# Antibody contacts with diadenosine hexaphosphate hydrolase

The starting design was an antibody Fv whose heavy-chain and light-chain loops lay across one face of diadenosine hexaphosphate hydrolase from Alphaproteobacteria. All structures and binding effects described here were computed, and none was measured in a laboratory.

Target sequence: MTNTMKRAWAEFVQPILRRPPEMQVAALCYRVTPKAEKQVLLITSRGTGRWIVPKGWPMDGKKAAEAALQEAWEEAGVTDCAAIEGHVGSYAYDKHLDHGYDAPVEVEVFKVRVKQLADIYPEHDQRTRRWVSPADAAEMVQEPGLKTILLEM

Starting design: VH: EVQLLESGGGLVQPGGSLRLSCAASGFTLEYVAMAWVRQAPGKGLEWVSRIQGRKGSGHYADSVKGRFTISRDNSKNTLYLQMNSLRAEDTAVYYCAGDPDYTGDGIYSLDNFYFNHWGQGTLVTVSS VL: DIQMTQSPSSLSASVGDRVTITCRASQSIVRFVAWYQQKPGKAPKLLIYKASDLHTGVPSRFSGSGSGTEFSLTISGLQPDDFATYYCQQDFGIPYTFGQGTKVEIK

Here is the predicted structure of the unmutated complex.
Amino acid sequence: MTNTMKRAWAEFVQPILRRPPEMQVAALCYRVTPKAEKQVLLITSRGTGRWIVPKGWPMDGKKAAEAALQEAWEEAGVTDCAAIEGHVGSYAYDKHLDHGYDAPVEVEVFKVRVKQLADIYPEHDQRTRRWVSPADAAEMVQEPGLKTILLEM
Amino acid sequence: EVQLLESGGGLVQPGGSLRLSCAASGFTLEYVAMAWVRQAPGKGLEWVSRIQGRKGSGHYADSVKGRFTISRDNSKNTLYLQMNSLRAEDTAVYYCAGDPDYTGDGIYSLDNFYFNHWGQGTLVTVSS
Amino acid sequence: DIQMTQSPSSLSASVGDRVTITCRASQSIVRFVAWYQQKPGKAPKLLIYKASDLHTGVPSRFSGSGSGTEFSLTISGLQPDDFATYYCQQDFGIPYTFGQGTKVEIK
């Protein structure tokens, strides 16, 4: 669904009914350190600098988990050596649109075991990335559903 | 023993350029996140820039973005700060800093955001 | 940018005193705070990281506490070597801002 179509739907329908959630996919990227500690990879959003997981819209011709891995490459430098380990949950947020409307978004989260990070990747000069414990990650992100997913790791 | 030694400071006119060096010994610079932190005379500390990862991704404070470039030469085990378009407010002691005690697993970029080793600093004065 | 506000700006104390320096962040930074000691003409020296973890070789009379927006550094039983300027630093988000410093002087 294009941004123009989302805006038109919001203008004609939303006052009576809440819009159906748009779907995004996210990669919950993790590693296990030599000391057997799990760490998750967070990145900063480009707009507000908030700590988030890599995420984006579904891609034509890709399964949801493959799209999540593609976002992890573009936004965090997770290489294609990574292992997709399956769906682990979903969370919701409201995305602010350019014309003052909020659109509900449901994010389907896929667990990804990281084997390698690249130093140069598409968004490396636009974002910060950080390995943190799941407990610290839960305190760093804002969405309650994502906090729950991180704490259950 | 870990040592960091800055050099290349001096007097420069506004609009000029200067290149700072930080020679590292006692550890391999390539695997360590490194930073530049500055301190204006009589003032507090200000983070300027960092470099991390094996190939060296750089990040910068807004006050220097577009004017300063952090880099390193792994064959010389040396960190650099190229400073262009210098302004009076860039006058400071510049410290090279990092956390060489942290060792990653060799597969992932090292990320460290606080500094347990510092050089002694090099003074940059920007004055007409 | 995340503002780090230290208080007090300076204090006078005697050997043996307990002193506490506070640092307030302009937003929650969880526990991502480091504390540094700096003597005149010298580079800073790390004391505390992650709000409360003591760096190797730092005397146990130094301690740190806090989370969210409020943090403190405490020196229990002040020694002559402890007269210096102290800085907090947030490492939650770029730029990694420092507090303005607290000078601890002999009374």
């Amino acid at each position: 669904m294009t941004n123009t179509m989302k805006r038109a739907w919001a203008e004609f329908v939303q006052p009576i009914l809440r819009r159906p959630p748009e779907m995004q996919v996210a990669a919950l990227c993790y590693r296990v350190t030599p000391k057997a500690e799990k760490q998750v990879l967070l990145i900063t959003s480009r707009g507000t600098g908030r700590w988030i997981v890599p995420k984006g819209w579904p891609m034509d011709g890709k399964k949801a988990a493959e799209a999540a891995l593609q976002e992890a490459w573009e936004e965090a430098g997770v290489t294609d050596c990574a292992a997709i380990e399956g769906h682990v949950g979903s969370y919701a947020y409201d995305k602010h649109l350019d014309h003052g409307y909020d659109a509900p978004v449901e994010v389907e989260v896929f667990k990804v075991r990281v084997k390698q990070l690249a130093d140069i990747y598409p968004e490396h000069d636009q974002r910060t990335r950080r390995w943190v414990s799941p407990a610290d990650a839960a305190e760093m992100v804002q969405e309650p559903g994502l906090k729950t997913i991180l704490l259950e790791m | 023993e870990v040592q960091l030694l800055e050099s290349g400071g001096g007097l420069v006119q506004p609009g000029g350029s200067l290149r700072l060096s930080c020679a590292a010994s006692g550890f391999t610079l390539e695997y360590v996140a490194m930073a530049w932190v500055r301190q204006a005379p009589g003032k507090g500390l200000e983070w300027v820039s960092r470099i991390q990862g094996r190939k060296g991704s750089g990040h910068y404070a807004d006050s220097v973005k577009g004017r300063f470039t952090i880099s390193r030469d792994n064959s010389k085990n040396t960190l650099y700060l190229q400073m262009n378009s210098l302004r009076a407010e860039d006058t400071a002691v510049y410290y090279c800093a990092g956390d060489p005690d942290y060792t990653g697993d060799g597969i992932y970029s090292l990320d460290n955001f606080y500094f347990n080793h510092w050089g002694q600093g090099t003074l940059v004065t920007v004055s007409s | 940018d995340i503002q780090m506000t230290q208080s007090p700006s300076s204090l006078s104390a005697s050997v043996g005193d307990r002193v506490t320096i506070t640092c307030r962040a302009s937003q929650s930074i969880v526990r991502f705070v480091a504390w540094y000691q700096q003597k005149p003409g010298k580079a800073p020296k790390l004391l505390i990281y992650k709000a409360s973890d003591l760096h190797t070789g730092v005397p146990s009379r130094f301690s740190g506490s806090g989370s969210g927006t409020e943090f403190s550094l405490t020196i229990s039983g002040l020694q002559p070597d402890d007269f210096a300027t102290y800085y907090c630093q947030q490492d939650f988000g770029i730029p990694y801002t420092f507090g303005q410093g607290t000078k601890v002087e002999i009374k």

Residues are numbered sequentially along each chain rather than by an antibody convention. Light-chain CDR-L1 faced a target helix bearing Asp136, Glu139 and Met140, and CDR-L3 met target Trp51 and Arg130. Heavy-chain CDR-H3 covered target Arg31, Pro34, Val114, Lys115 and Trp131, while CDR-H2 reached the loop at target Asp119. This Fv served as the initial working design, the one to which mutations were applied and against which they were compared.

## Around the target's Arg130 and Trp131

The first design combined heavy-chain K55R with light-chain F32S. Lys55 had no lasting target contact, whereas Phe32 rested against target Arg130, Asp136 and Met140. The pair came out far behind in the prediction, with no reliable placement on the target. Losing the ring was a plausible cause, although the two mutations could not be separated.

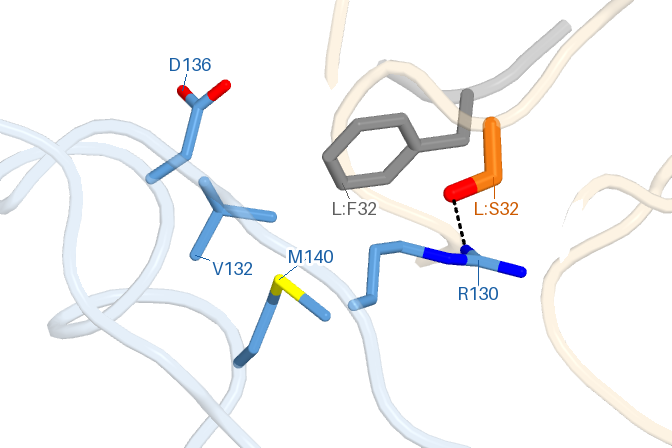
Light-chain F32S beside target Arg130, Asp136 and Met140, with the old side chain gray, the new one orange and target residues blue. These views use one predicted model apiece and draw its polar contacts as dashes; the text counts only contacts that most of the models share.

Heavy-chain Y108F removed the hydroxyl from a CDR-H3 tyrosine that lay against target Arg31, Val114, Lys115 and Trp131. The prediction put this design about level with the working design, which stayed unchanged. Phenylalanine still touched Arg31 and Lys115 but traded the others for target Gln116 and Leu117, suggesting that a ring alone sufficed in this setting.

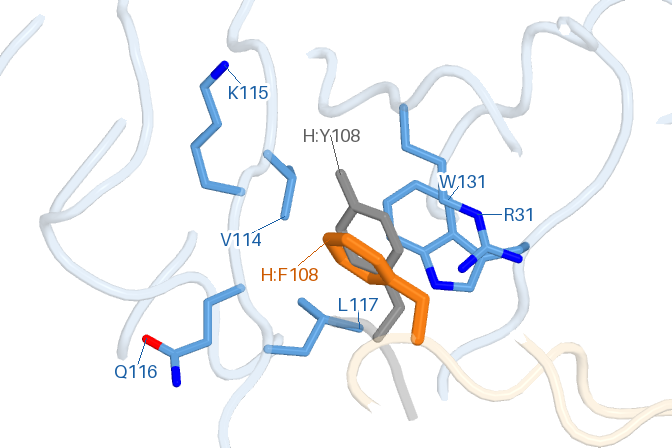
Heavy-chain Y108F with target Arg31, Lys115, Leu117 and Trp131.

Next door, heavy-chain S109N replaced a serine that only grazed target Arg129 and Trp131. The predicted result hardly moved, and the serine was retained. Asparagine found no consistent partner, so little seemed to be gained or lost.

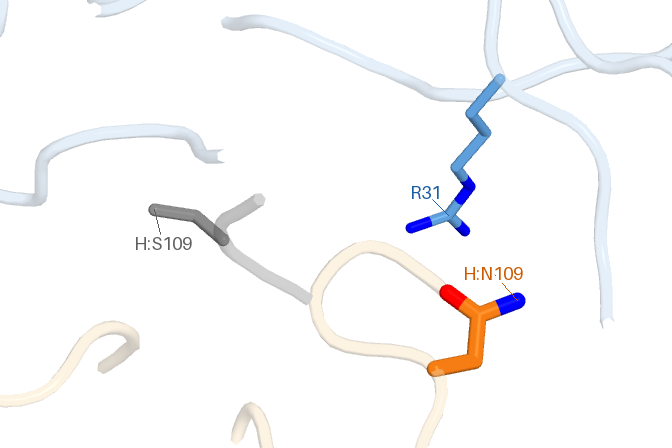
Heavy-chain S109N near target Arg31, with the old binder overlaid on the new pose.

Light-chain D91P changed a CDR-L3 aspartate that held target Arg130 through a salt bridge and a backbone hydrogen bond. This design came out behind in the prediction and could not be positioned with confidence. Proline has no charge and restricts the backbone, so it may have disturbed both interactions.

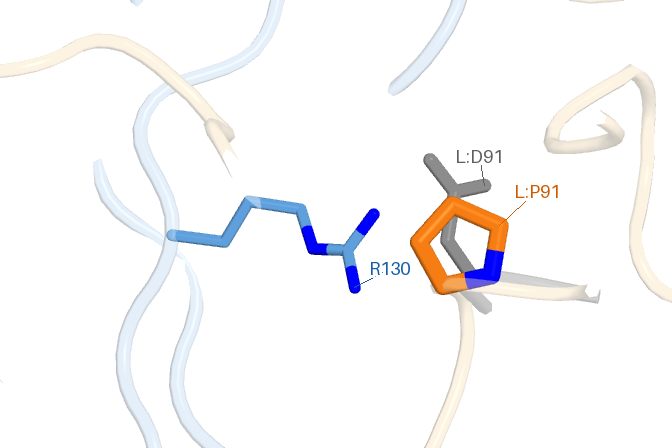
Light-chain D91P beside target Arg130.

## The target's Asp119 loop, helix and neighbouring strands

In CDR-H2, heavy-chain G53N added a side chain where glycine just brushed target Asp119. The design came out roughly even in the prediction and was not adopted. Asparagine touched Asp119 just as lightly, but the pose shifted, and heavy-chain Ser57 gained a backbone hydrogen bond to target Asp125. Light-chain Arg31 lost its salt bridge to target Glu139, and light-chain Phe92 lost its hydrogen bond to target Trp51 and its contact with Met140. The gain may have offset the losses.

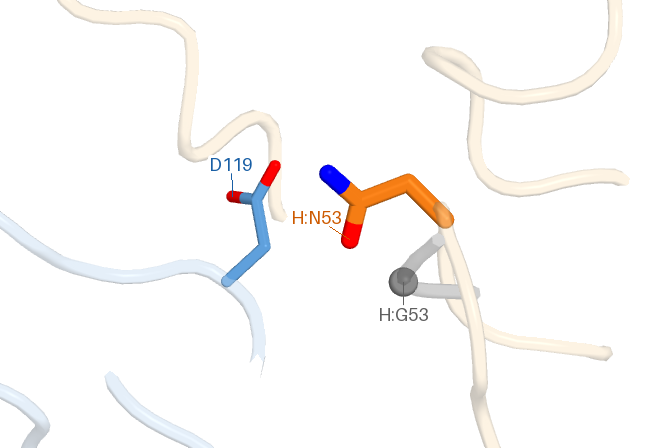
Heavy-chain G53N beside target Asp119, with the old binder overlaid on the new pose.

Light-chain V30L lengthened a CDR-L1 valine that leaned on Glu139 in the target helix. The prediction placed it far behind, without a dependable pose. Both residues are hydrophobic, so shape was the likelier problem: leucine branches farther from the backbone and may have crowded the helix or its own loop.

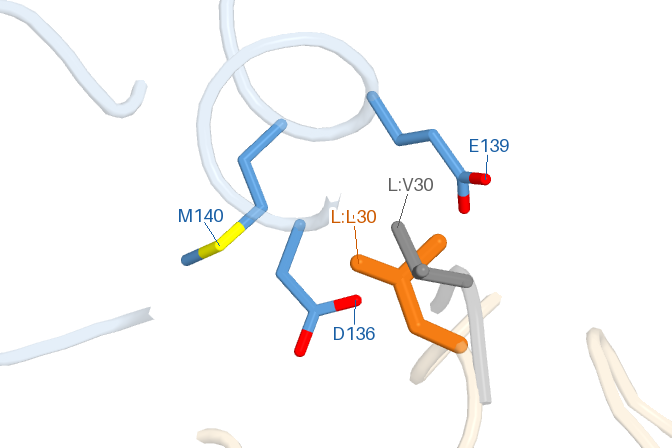
Light-chain V30L with target Asp136, Glu139 and Met140.

Heavy-chain D111F put an aromatic ring in place of a CDR-H3 aspartate that skimmed target Arg129, Arg130 and Trp131. The outcome was essentially a predicted tie, and the aspartate stayed. The ring settled against target Gln39, so the site apparently had room for bulk without rewarding it.

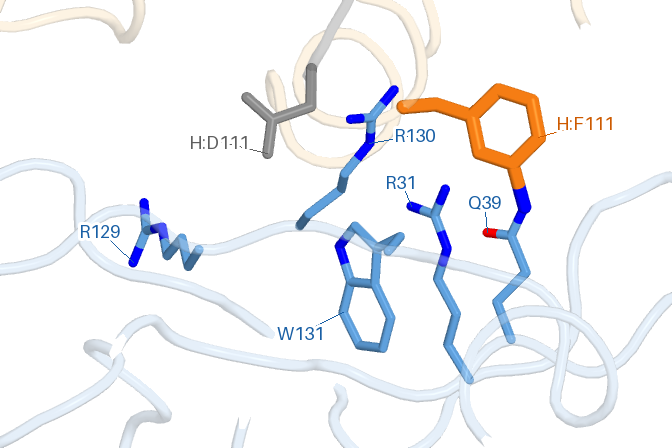
Heavy-chain D111F with target Gln39, Arg129, Arg130 and Trp131.

Light-chain F32I revisited the phenylalanine that covered target Arg130, Asp136 and Met140. This design fell far behind in the prediction, and no convincing complex emerged. With only one mutation present, the loss could be assigned to this position. A flat ring can lie along both arginine and methionine side chains, a fit that isoleucine, like serine earlier, probably could not reproduce.

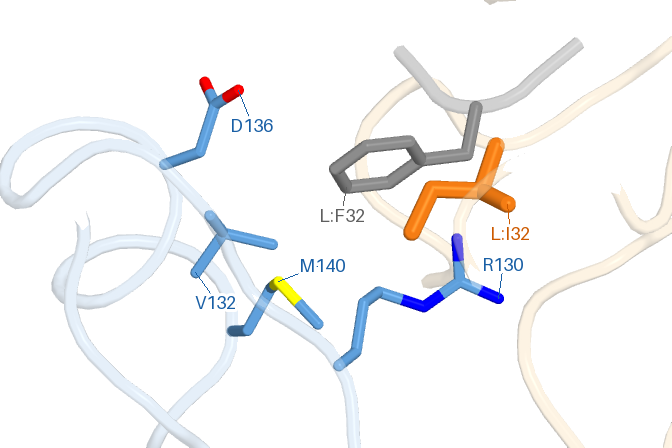
Light-chain F32I with target Arg130, Asp136 and Met140.

## CDR-H2 and CDR-L3

Heavy-chain R50S and S57G together shrank two CDR-H2 residues that had only glancing contacts, with target Thr128 and His124 respectively. They came out far behind in the prediction, and the pose was uncertain. Such faint contacts did not explain the drop. Either residue might have been supporting the antibody's own loop structure.

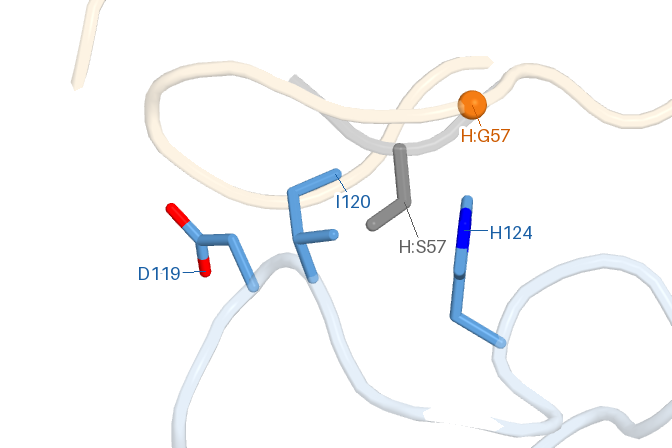
Heavy-chain S57G with target Asp119, Ile120 and His124, the variant overlaid on the earlier pose.

Heavy-chain Q52D introduced a negative charge at a CDR-H2 glutamine with no regular target partner. It came out ahead in the prediction and entered the working design. The aspartate made no steady target contact either, but CDR-H3 gained some. Heavy-chain Tyr108 packed against target Asp119, while heavy-chain Leu110 lay on target Arg129 and formed a backbone-to-backbone hydrogen bond with Trp131. The benefit was presumably indirect, perhaps arising from how the loops settled together.

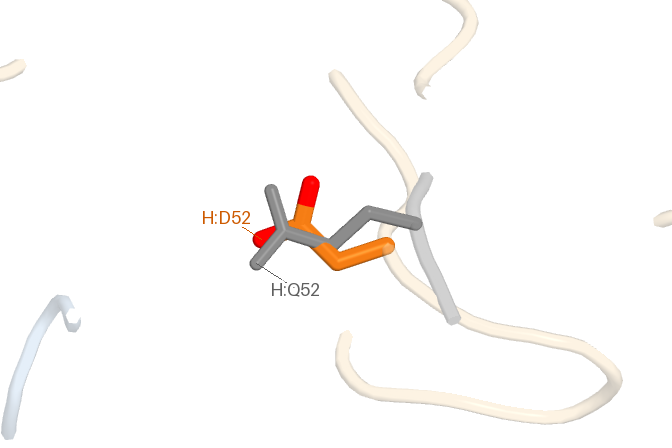
Heavy-chain Q52D, with no target residue near enough to be drawn.

Light-chain D91N and F92D moved a negative charge one step along CDR-L3. Asp91 had paired with target Arg130, and Phe92 had packed against target Trp51 and Met140, with a backbone hydrogen bond to Trp51. The prediction left this design far behind, with no trustworthy pose. Neutralizing the arginine's partner and putting a carboxylate on a hydrophobic patch could each have hurt.

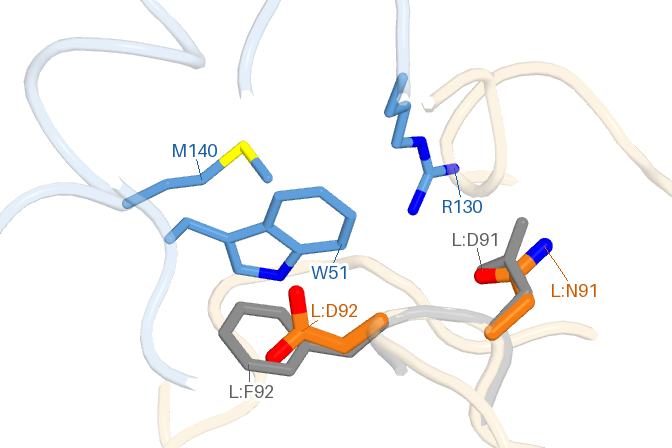
Light-chain D91N and F92D with target Trp51, Arg130 and Met140, the variant overlaid on the earlier pose.

Light-chain F92Y added a hydroxyl to that same ring on target Trp51 and Met140. This design came out ahead in the prediction, and the tyrosine was carried forward alongside Q52D. The ring kept its packing, though the backbone hydrogen bond was absent from this model. Heavy-chain Ile107 picked up contact with target Lys115, and heavy-chain Asp111 with target Trp131, while heavy-chain Asp105 and Leu110 lost packing on target Pro34 and Trp131, respectively. Keeping an aromatic face probably mattered, but the contacts did not show why the hydroxyl helped.

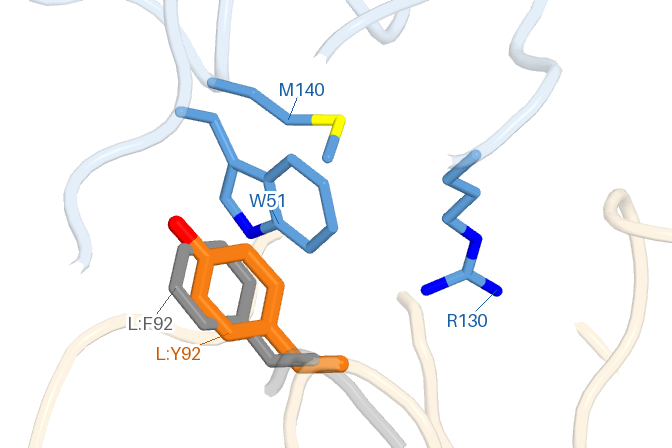
Light-chain F92Y with target Trp51, Arg130 and Met140.

## Heavy-chain loops from target His124 to Trp131

Heavy-chain S57L and I107L were then tried together. In the working design, Ser57 hydrogen-bonded to target His124, and Ile107 nestled among target Arg31, Val114, Lys115, Leu117 and Trp131. The combination came out behind in the prediction. Leu57 packed on His124, but Leu107 gave up the isoleucine's packing and made only a backbone hydrogen bond to target Arg31. That lost fit was the likelier cause, though it was not tested alone.

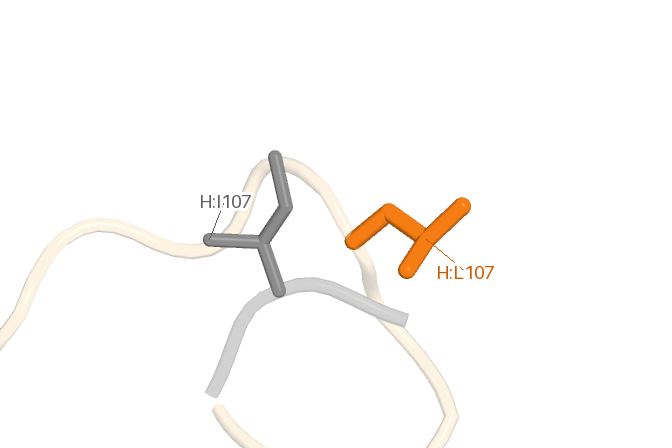
Heavy-chain I107L, with the old binder overlaid on the new pose and no target residue near enough to be drawn.

Another design paired heavy-chain S57L with D111S. Ser57 again started from its bond to target His124. Asp111 by now had a salt bridge to target Arg31, a hydrogen bond to Gln39 and packing against Trp131. The prediction put the pair ahead, and both joined the working design. Leu57 lay against target Ile120 and His124, while Ser111 kept the Gln39 bond and added a backbone hydrogen bond to target Arg130. Nonpolar cover for Ile120 and a smaller polar residue beside the strand may have outweighed the lost salt bridge, but neither mutation could take sole credit.

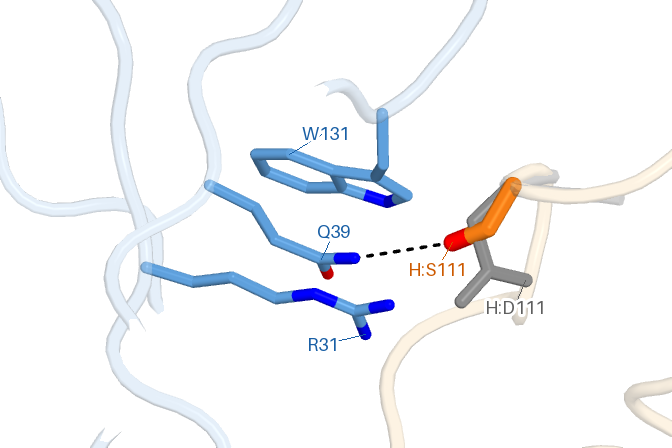
Heavy-chain D111S with target Arg31, Gln39 and Trp131.

Heavy-chain Y108N substituted a small amide for the tyrosine, which now packed on target Leu117 and Asp119, hydrogen-bonded to Asp119 and made a backbone bond to Trp131. It came out far behind in the prediction. Asparagine bonded to Asp119 and the Leu117 backbone but did not replace the ring's packing. Heavy-chain Leu57 gained contact with target Asp125, while heavy-chain Thr103 left target Pro34 and heavy-chain Ile107 left target Val114 and Lys115. Since phenylalanine had been tolerated in the starting design, the ring probably mattered most, perhaps by bracing CDR-H3.

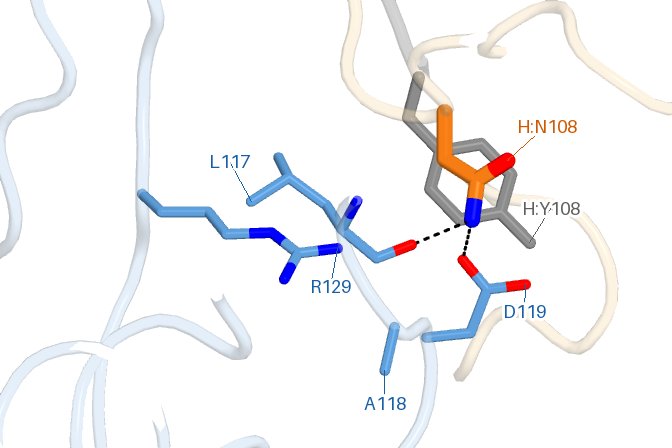
Heavy-chain Y108N with target Leu117, Ala118, Asp119 and Arg129.

## The whole interface

The best design carried heavy-chain Q52D, S57L and D111S with light-chain F92Y. It came out far ahead of the starting design in the prediction, with a confidently modelled interface.

Final design: VH: EVQLLESGGGLVQPGGSLRLSCAASGFTLEYVAMAWVRQAPGKGLEWVSRIDGRKGLGHYADSVKGRFTISRDNSKNTLYLQMNSLRAEDTAVYYCAGDPDYTGDGIYSLSNFYFNHWGQGTLVTVSS VL: DIQMTQSPSSLSASVGDRVTITCRASQSIVRFVAWYQQKPGKAPKLLIYKASDLHTGVPSRFSGSGSGTEFSLTISGLQPDDFATYYCQQDYGIPYTFGQGTKVEIK

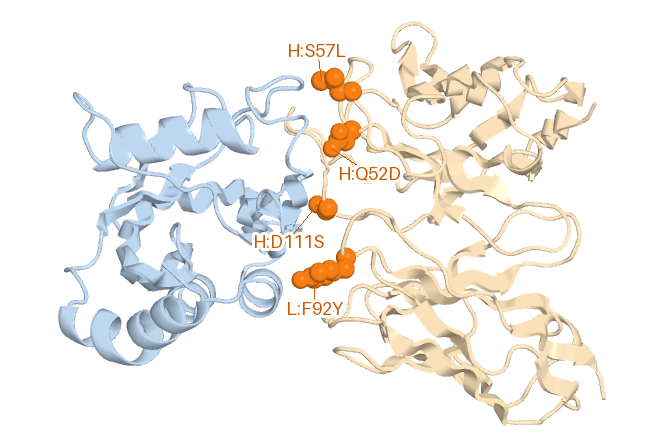
The final complex, with the target pale blue, the binder pale orange and side chains that differ from the start as orange spheres.

On the light-chain side, the predictions favored an aromatic residue at 32 over target Arg130 and Met140, and aspartate at 91 to pair with Arg130. They preferred tyrosine at 92 against target Trp51 and Met140, and compact valine at 30 beside the helix. Light-chain Arg31 complemented the acidic target residues Asp136 and Glu139.

On the heavy-chain side, they favored isoleucine at 107 in the patch around target Val114 and Trp131, and an aromatic ring at 108 near target Leu117. Leu110 supplied backbone pairing with target Trp131. Leucine at 57 over target Ile120 and serine at 111 near target Gln39 were favored as a pair, and aspartate at 52 helped without a direct contact.

The predictions argued against removing the rings at light-chain 32 or heavy-chain 108, replacing light-chain Asp91, or shrinking heavy-chain Arg50 and Ser57 together. They also cautioned against assuming that valine, isoleucine and leucine are interchangeable where side chains meet this target closely.